# Recognizing a hydrophobic patch and its charged rim on an SCP2 domain

An exposed hydrophobic patch ringed by charges makes two demands on a binder: it must cover the nonpolar surface closely, and it must leave the neighboring charged groups either paired or in water. An SCP2 domain-containing protein from Verrucomicrobiota poses this problem to an antibody Fv. All structures and changes in binding described here are predicted rather than measured.

Target: MNALEAEIAKFLSQRFADVGEISALELAGADVTATLTLQGQAEPVTFRVAGLNWSSDGTTFTLRFREATCSLPWLHAVLGHWSRRTQSTLTLKEDLRLLPLKFKLPRAA

Starting design: VH: EVQLVESGGGLVQPGGSLRLSCAASGFTISEYFMHWVRQAPGKGLEWVARIFPFESTIRYADSVKGRFTISADTSKNTAYLQMNSLRAEDTAVYYCSRQDVQPLYPPDVWGQGTLVTVSS VL: DIQMTQSPSSLSASVGDRVTITCRASQDIDDFLAWYQQKPGKAPKLLIYSATTLQSGVPSRFSGSRSGTDFTLTISSLQPEDFATYYCQQESIYSLTFGQGTKVEIK

The two are predicted to dock like this:
């Protein structure tokens, strides 16, 4: 795990501390793969978010993705429903810490 | 070797205009924050403007909005500050500075500065 | 709009003295705080970034600390080359702000 991947994993671990712990994260092109140890699961669960792109209006940072999948079948189905309901979009307040993602991920057309 | 060289300073009358240049070498400005920071004689540092060519975003200090325009020409690896409607209080040494954002760092590469004097 | 209040505006000290300079931010700026040293006729030189991390090549007598929105630069034993003006600097995605400066003079 490189330095950028470690920083992303740390950031996400703080936000998901109540449901699990991130043990691995890989950023490859527009795809992120994370391995989590979830409460109540004996084996690690792999999440993949594919086809990421970003945009920003200077105040709001927007991530869009094509697909979110999970190695645990019931959670995969929940993610599919959630992705449709959110239209595969995540918004964040602009922050200097988001700058590295702007270089690693494609910018929305 | 990473370097920034400012030019274009000089003496100008109130209401006049000047264009400052910041020529960069040893790195490509397209993926960095490029800043202009000024210092009036005997005074502190004042941030003026920032451009991020990568996403084409620009920020200005309130004191210069509407009068100054920051720009970048990535093909010439040069940032510019167009200063219009100059006033006596714009008299300062103008520094160009680079800020690395991978990882995030404060401005740490500075040019030598170029003096702008606005006087009747 | 974030304001940085730096104090004192000047101080007189002798070689070997412990010097402390403070900056207060008007709101939470996390650890996006840097300290610069500037000598007459020269560009500012970065000393400390992320509130507490020494820049490469900066002597260990310099240190930075943070308590909430209060930030401190300390020189543990002042040397002749440390007589200069010091600035704190913060940055947000919107703007960059310097403190007013602290001139450290020979007593």
């Amino acid at each position: 795990m490189n330095a950028l991947e470690a920083e992303i994993a740390k950031f996400l671990s703080q936000r998901f501390a109540d449901v699990g712990e991130i043990s691995a994260l890989e950023l490859a092109g527009a795809d992120v793969t994370a391995t989590l140890t979830l409460q109540g699961q004996a084996e690690p669960v792999t999440f993949r978010v594919a086809g990421l792109n970003w945009s920003s209006d200077g105040t709001t940072f927007t991530l869009r993705f094509r697909e979110a999948t999970c190695s645990l079948p019931w959670l995969h189905a929940v993610l599919g429903h959630w992705s449709r309901r959110t239209q595969s979009t995540l918004t964040l307040k602009e922050d200097l810490r988001l700058l590295p993602l702007k270089f690693k991920l494609p910018r929305a057309a | 070797e990473v370097q920034l060289v400012e030019s274009g300073g000089g003496l100008v009358q109130p209401g006049g205009s000047l264009r400052l240049s910041c020529a960069a070498s040893g790195f490509t400005i397209s993926e960095y924050f490029m800043h202009w920071v000024r210092q009036a004689p005997g005074k502190g540092l004042e941030w003026v403007a920032r451009i991020f060519p990568f996403e084409s975003t620009i920020r200005y200090a309130d004191s210069v909005k509407g009068r100054f325009t920051i720009s970048a020409d990535t093909s010439k690896n040069t940032a510019y500050l167009q200063m219009n409607s100059l006033r006596a209080e714009d008299t300062a040494v103008y520094y160009c500075s680079r800020q690395d954002v991978q990882p995030l760092y404060p401005p740490d590469v500075w040019g030598q500065g170029t003096l702008v004097t606005v006087s009747s | 709009d974030i304001q940085m209040t730096q104090s004192p505006s000047s101080l007189s000290a002798s070689v070997g003295d412990r010097v402390t300079i403070t900056c207060r931010a008007s709101q939470d700026i996390d650890d996006f705080l840097a300290w610069y040293q500037q000598k007459p006729g020269k560009a500012p030189k970065l000393l400390i970034y992320s509130a507490t991390t020494l820049q490469s090549g900066v002597p260990s007598r310099f240190s930075g600390s943070r308590s909430g929105t209060d930030f401190t630069l300390t020189i543990s034993s002042l040397q002749p080359e440390d007589f200069a003006t010091y600035y704190c600097q913060q940055e947000s995605i919107y703007s960059l702000t310097f403190g007013q400066g602290t001139k450290v003079e020979i007593k």

Numbering runs sequentially along each chain and follows no antibody scheme. Binder residues are marked VH or VL; all others belong to the target.

The patch consists of the helical residues Leu96, Leu99 and Phe103, with Trp54 on a nearby strand. Aromatic and aliphatic side chains from both binder chains cover it. At the rim, VH Glu55 forms a salt bridge with Lys102, while VL Asp30 and VL Asp31 pair with Arg97. Each trial edits the best design so far, initially this starting design.

## The surface around Phe103

Trial 1 makes the edit VH Q102G in CDR-H3, where the glutamine rests against Phe103. Predicted binding is reduced, and the variant has no reliable placement on the target. Glycine removes the contacting side chain and frees the backbone, and either effect could be responsible.

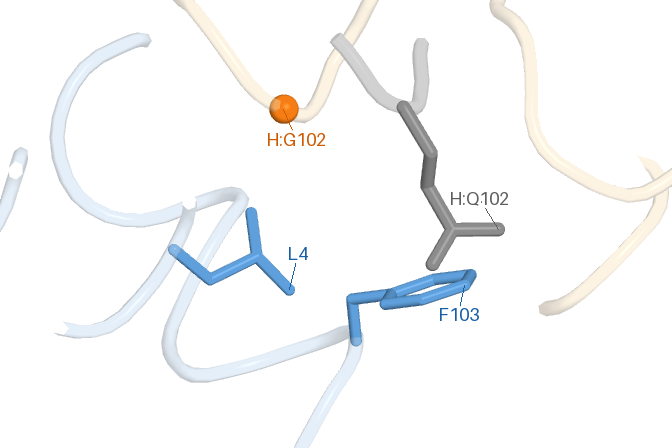
VH Q102G is shown near target Leu4 and Phe103, with the old side chain gray, the new one orange and target residues blue. The close-ups each come from a single predicted structure, whose polar contacts are dashed; the text goes by what most predictions agree on, which may be fewer bonds.

Trial 2 combines VH E31T/F33M with VL E91Y. Originally VH Glu31 touches Phe103, VH Phe33 spans Leu96 and Leu99, and VL Glu91 meets Leu96. The combination reduces predicted binding. Its contacts are uncertain; trading a rigid ring for flexible methionine may loosen the fit, but that edit is not tested alone.

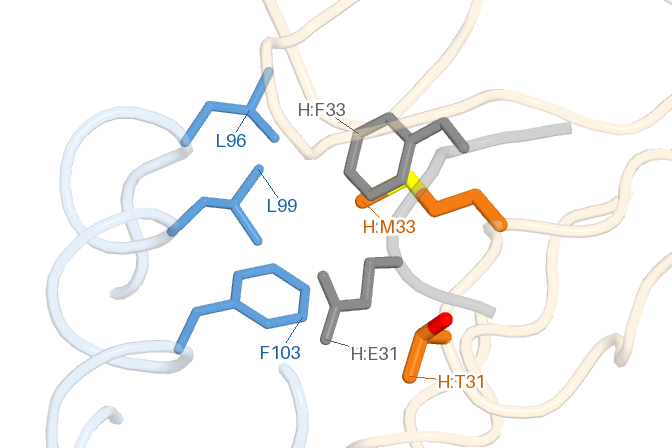
VH E31T/F33M appears with target Leu96, Leu99 and Phe103.

Trial 3 joins VH F52L/F54Y to VL I93T. In CDR-H2, VH Phe52 covers Leu99 and Phe103, and VH Phe54 lies against Trp54, Lys102 and Phe103; VL Ile93 contacts Glu94 and Leu96. Predicted binding is reduced, with no dependable model of the complex. Each edit makes a hydrophobic side chain smaller or more polar, which plausibly covers the patch less well, though their effects cannot be separated.

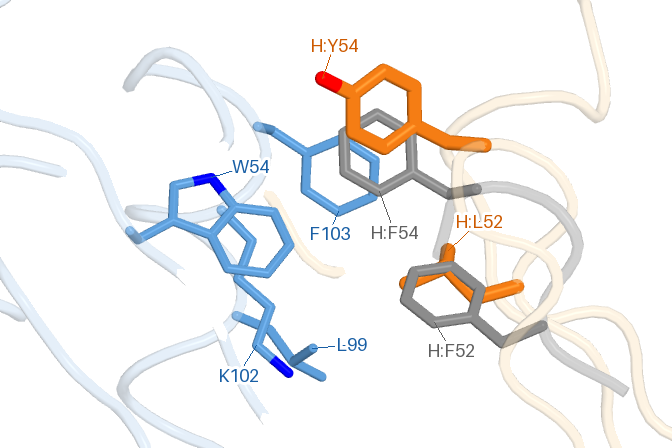
VH F52L/F54Y is drawn with target Trp54, Leu99, Lys102 and Phe103.

## CDR-L3 beside Leu96

Trial 4 introduces VL S92M at a serine that only grazes Leu96. The result is reduced predicted binding. The methionine cannot be placed with confidence, but its length may be awkward in this loop.

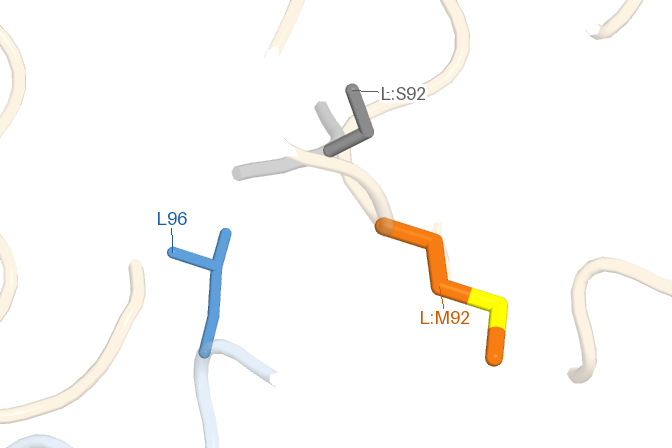
VL S92M is shown with target Leu96.

Trial 5 takes VL E91Y alone, replacing the glutamate that lies against Leu96. Predicted binding is essentially unchanged, and the edit is not kept. The tyrosine hardly reaches Leu96, VL Phe32 parts from Arg97, and VL Ile93 leaves Glu94 and Leu96. Any benefit of removing a charge beside the leucine may be offset by this lost packing.

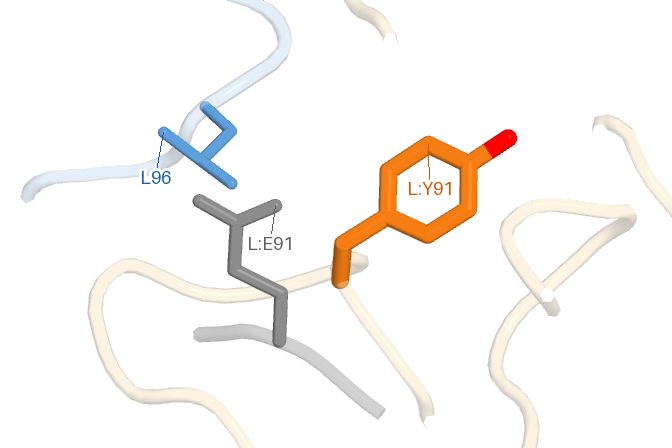
VL E91Y appears beside target Leu96.

## Loops along the hydrophobic helix

Trial 6 makes VH P103K at a CDR-H3 proline with no persistent target contact. The edit reduces predicted binding. No clear bound arrangement emerges, so contacts do not explain the result.

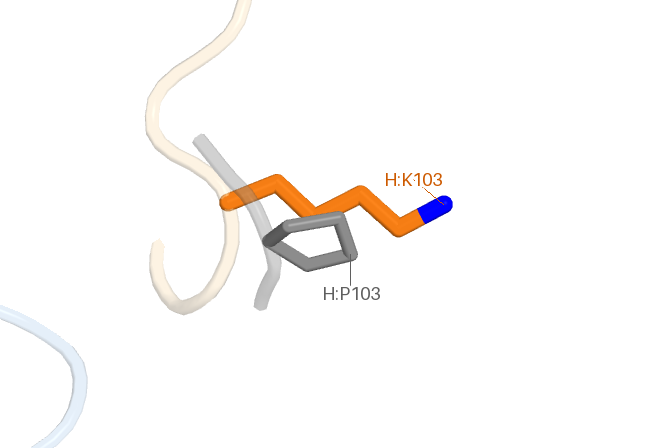
VH P103K is shown with the variant laid onto the earlier design's pose.

Trial 7 isolates VH E31T in CDR-H1, where the glutamate touches Phe103. Predicted binding is reduced. The new geometry is uncertain, but glutamate's methylene groups can lie against a ring, and the shorter, branched threonine may lack that reach.

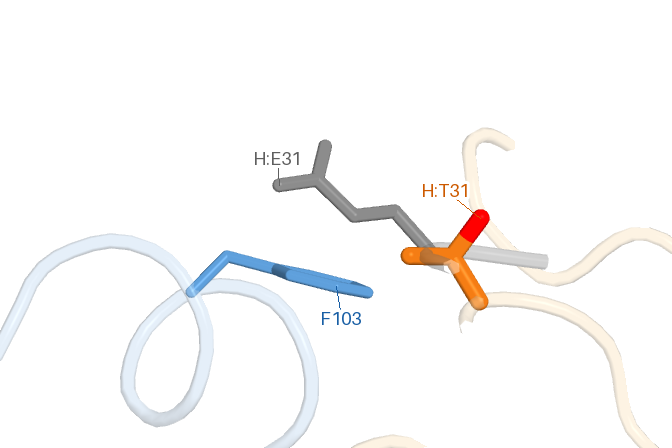
VH E31T is drawn with target Phe103.

In trial 8, VH L104R replaces a CDR-H3 leucine that nestles against Leu96. This reduces predicted binding and leaves the complex poorly defined. A charged guanidinium group is probably costly to bury here, and Arg97 may repel it.

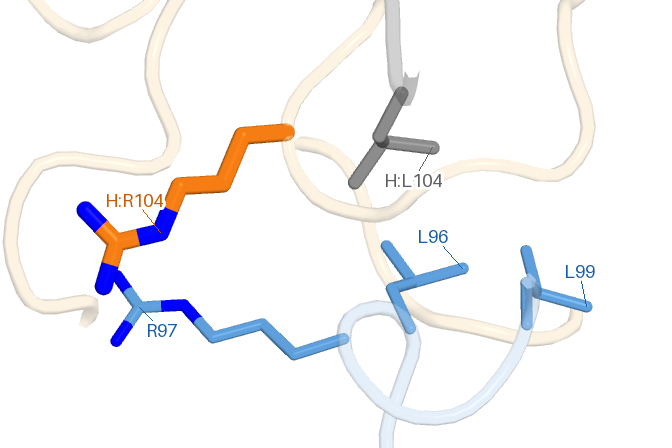
VH L104R, overlaid on the earlier pose, appears with target Leu96, Arg97 and Leu99.

Trial 9 puts an acid in place of the serine at the edge of Leu96, with VL S92D. Predicted binding is reduced. No trustworthy contacts are available, although a carboxylate beside a nonpolar surface could pay a penalty for shedding water.

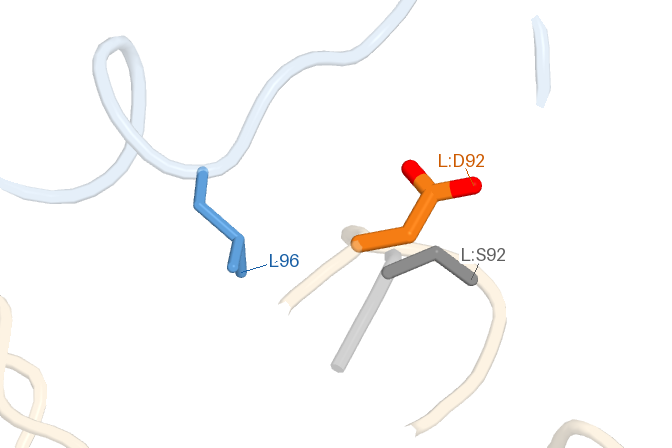
VL S92D is shown near target Leu96.

Trial 10, VH L104F, exchanges the leucine touching Leu96 for an aromatic residue. The variant shows reduced predicted binding and no settled position on the target. Since phenylalanine and arginine both fare worse than leucine, size and shape probably matter as well as hydrophobicity.

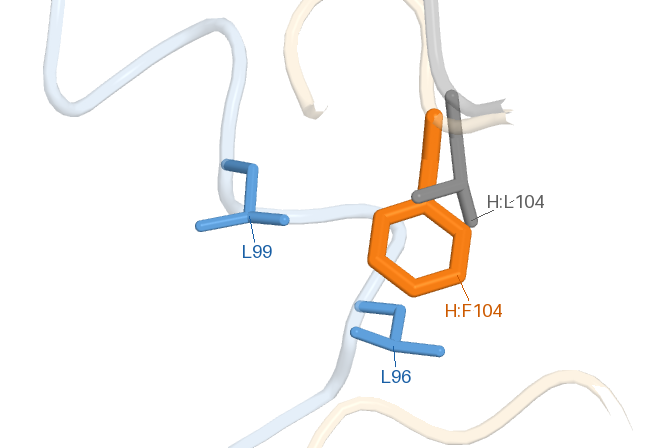
VH L104F is superimposed on the earlier pose with target Leu96 and Leu99.

Trial 11 combines VH P103G with VL E91Y/S92D. The proline has no lasting contact, the glutamate meets Leu96, and the serine brushes it. Predicted binding is reduced, and the interface cannot be modelled reliably. The aspartate, unfavorable alone, may contribute; the glycine's part is unknown.

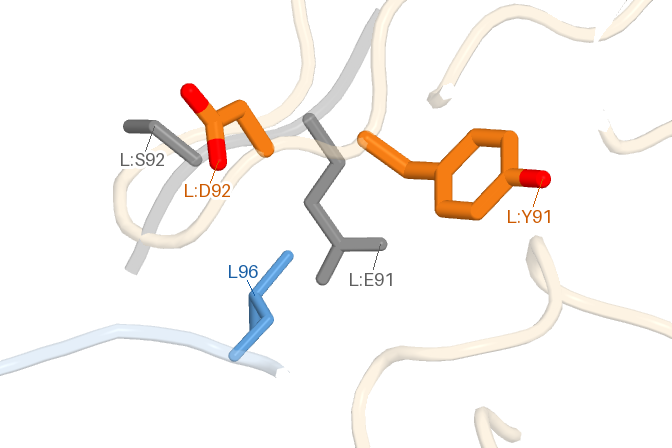
VL E91Y/S92D, laid onto the earlier pose, is drawn with target Leu96.

## The flanks of the patch: CDR-H2 and CDR-L3

Trial 12 makes VH E31I/E55Y/V101W. VH Glu31 contacts Phe103, and VH Val101 touches Leu99 and Phe103. VH Glu55 pairs with Lys102 and makes a backbone hydrogen bond to Arg107, though it sits near the like charge of Glu94. Together the edits reduce predicted binding. The new contacts are unresolved; losing the salt bridge or crowding the helix with tryptophan may outweigh any relief of repulsion.

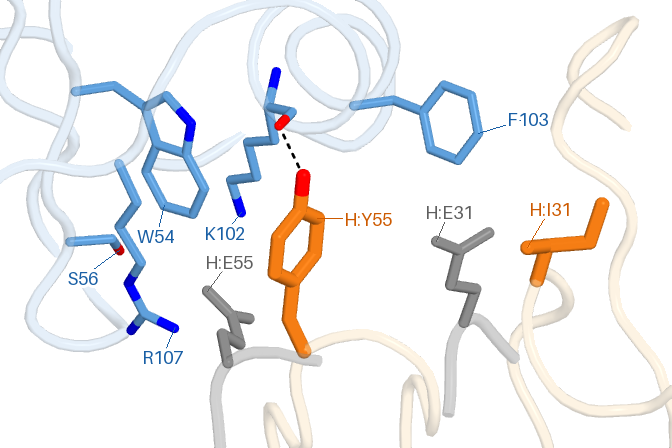
VH E31I/E55Y appears with target Trp54, Ser56, Lys102, Phe103 and Arg107.

Trial 13 tests VL S92V, a small branched replacement for the serine skimming Leu96. Predicted binding is reduced, without a well-defined complex. Valine, like methionine and aspartate, lacks serine's hydroxyl, which suggests that this group matters.

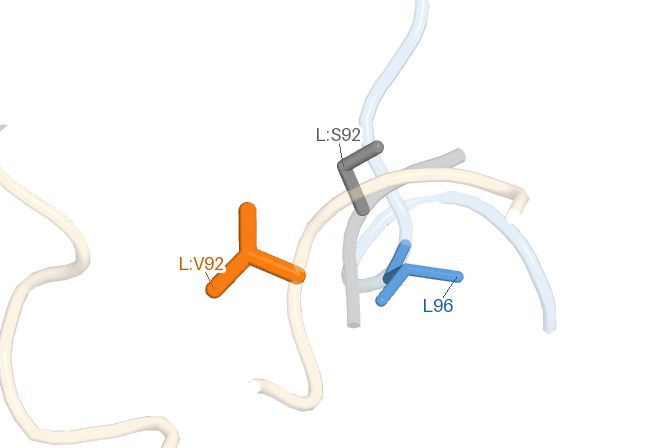
VL S92V is overlaid on the earlier pose beside target Leu96.

Trial 14 joins VH S56G/P103K to VL E91Y. Neither VH Ser56 nor VH Pro103 touches the target consistently, whereas VL Glu91 contacts Leu96. Predicted binding is greatly improved, and all three edits pass into the new best design so far.

VL Tyr91 now rests against Leu96, while the glycine and lysine make no steady contact. Elsewhere, VH Thr57 reaches Gly58, and VH Leu104 gains Glu7 and Pro100. VH Phe33 gives up Leu96, and VL Ile93 leaves Glu94 and Leu96. These shifts suggest that the loops settle differently, perhaps helped by glycine's flexibility. No single edit can take the credit: the lysine alone is unfavorable, the tyrosine alone is neutral, and VH S56G is not tested separately.

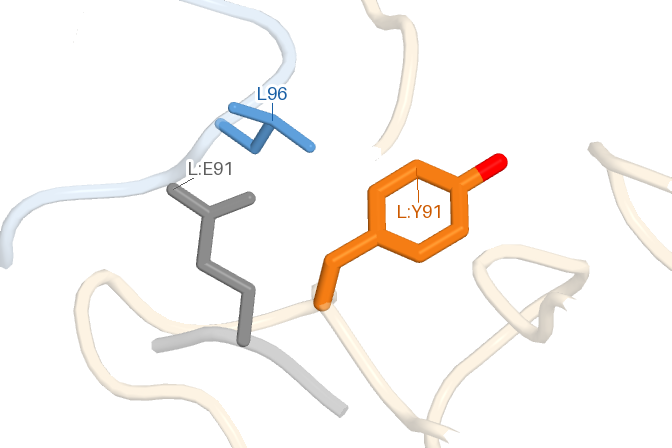
VL E91Y is shown with target Leu96.

Trial 15 adds VL S92T to this design, in which the serine still only grazes Leu96. Predicted binding is improved, and the edit is kept. Threonine touches Leu96 just as lightly, but neighboring VL Ile93 now lies against Glu94, Asp95 and Leu99, while VL Tyr94 loses a hydrogen bond to Glu94 and its contact with Leu99. A branched side chain that keeps the hydroxyl may shape the loop favorably. The comparison with valine is imperfect, because valine is tested only in the starting design.

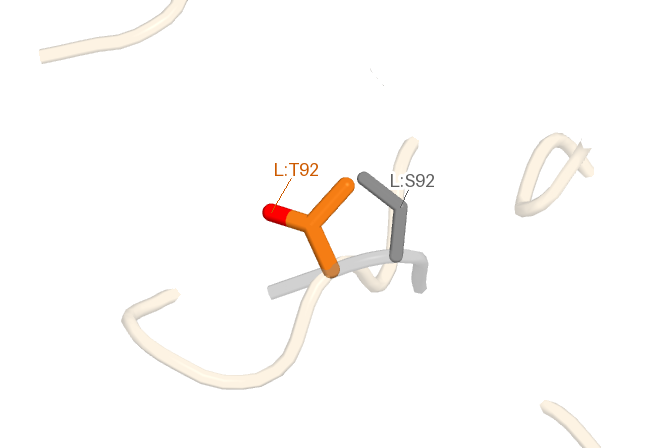
VL S92T is shown with no target residue close enough to be drawn.

## The interface as a whole

The best design overall carries VH S56G/P103K and VL E91Y/S92T, and its predicted binding is greatly improved over the start, with a confidently modelled interface.

Final design: VH: EVQLVESGGGLVQPGGSLRLSCAASGFTISEYFMHWVRQAPGKGLEWVARIFPFEGTIRYADSVKGRFTISADTSKNTAYLQMNSLRAEDTAVYYCSRQDVQKLYPPDVWGQGTLVTVSS VL: DIQMTQSPSSLSASVGDRVTITCRASQDIDDFLAWYQQKPGKAPKLLIYSATTLQSGVPSRFSGSRSGTDFTLTISSLQPEDFATYYCQQYTIYSLTFGQGTKVEIK

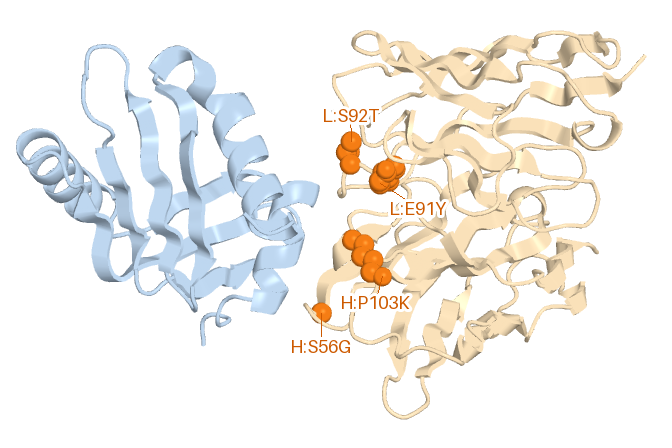
The final complex shows the target in pale blue and the binder in pale orange, with side chains that differ from the start as orange spheres.

The predictions favor a closely fitted nonpolar cover for the patch. Aromatic rings at VH 33, 52 and 54 together meet Leu99, Phe103 and Trp54, while VL Phe32, VL Tyr91 and the aliphatic VH Val101 and VH Leu104 surround Leu96. Long polar side chains at VH 31 and 102 border Phe103. At the rim, the modelled interface keeps acids at VL 30 and 31 for Arg97 and at VH 55 for Lys102, with VH Thr57, VH Arg59, VL Ile93 and VL Tyr94 engaging the target's loops.

Behind these contacts, the predictions favor a small hydroxyl-bearing residue at VL 92, and VH Gly56, VH Lys103 and VL Tyr91 as a set. They disfavor arginine or phenylalanine at VH 104, shortening the side chains around Phe103, and methionine, aspartate or valine at VL 92.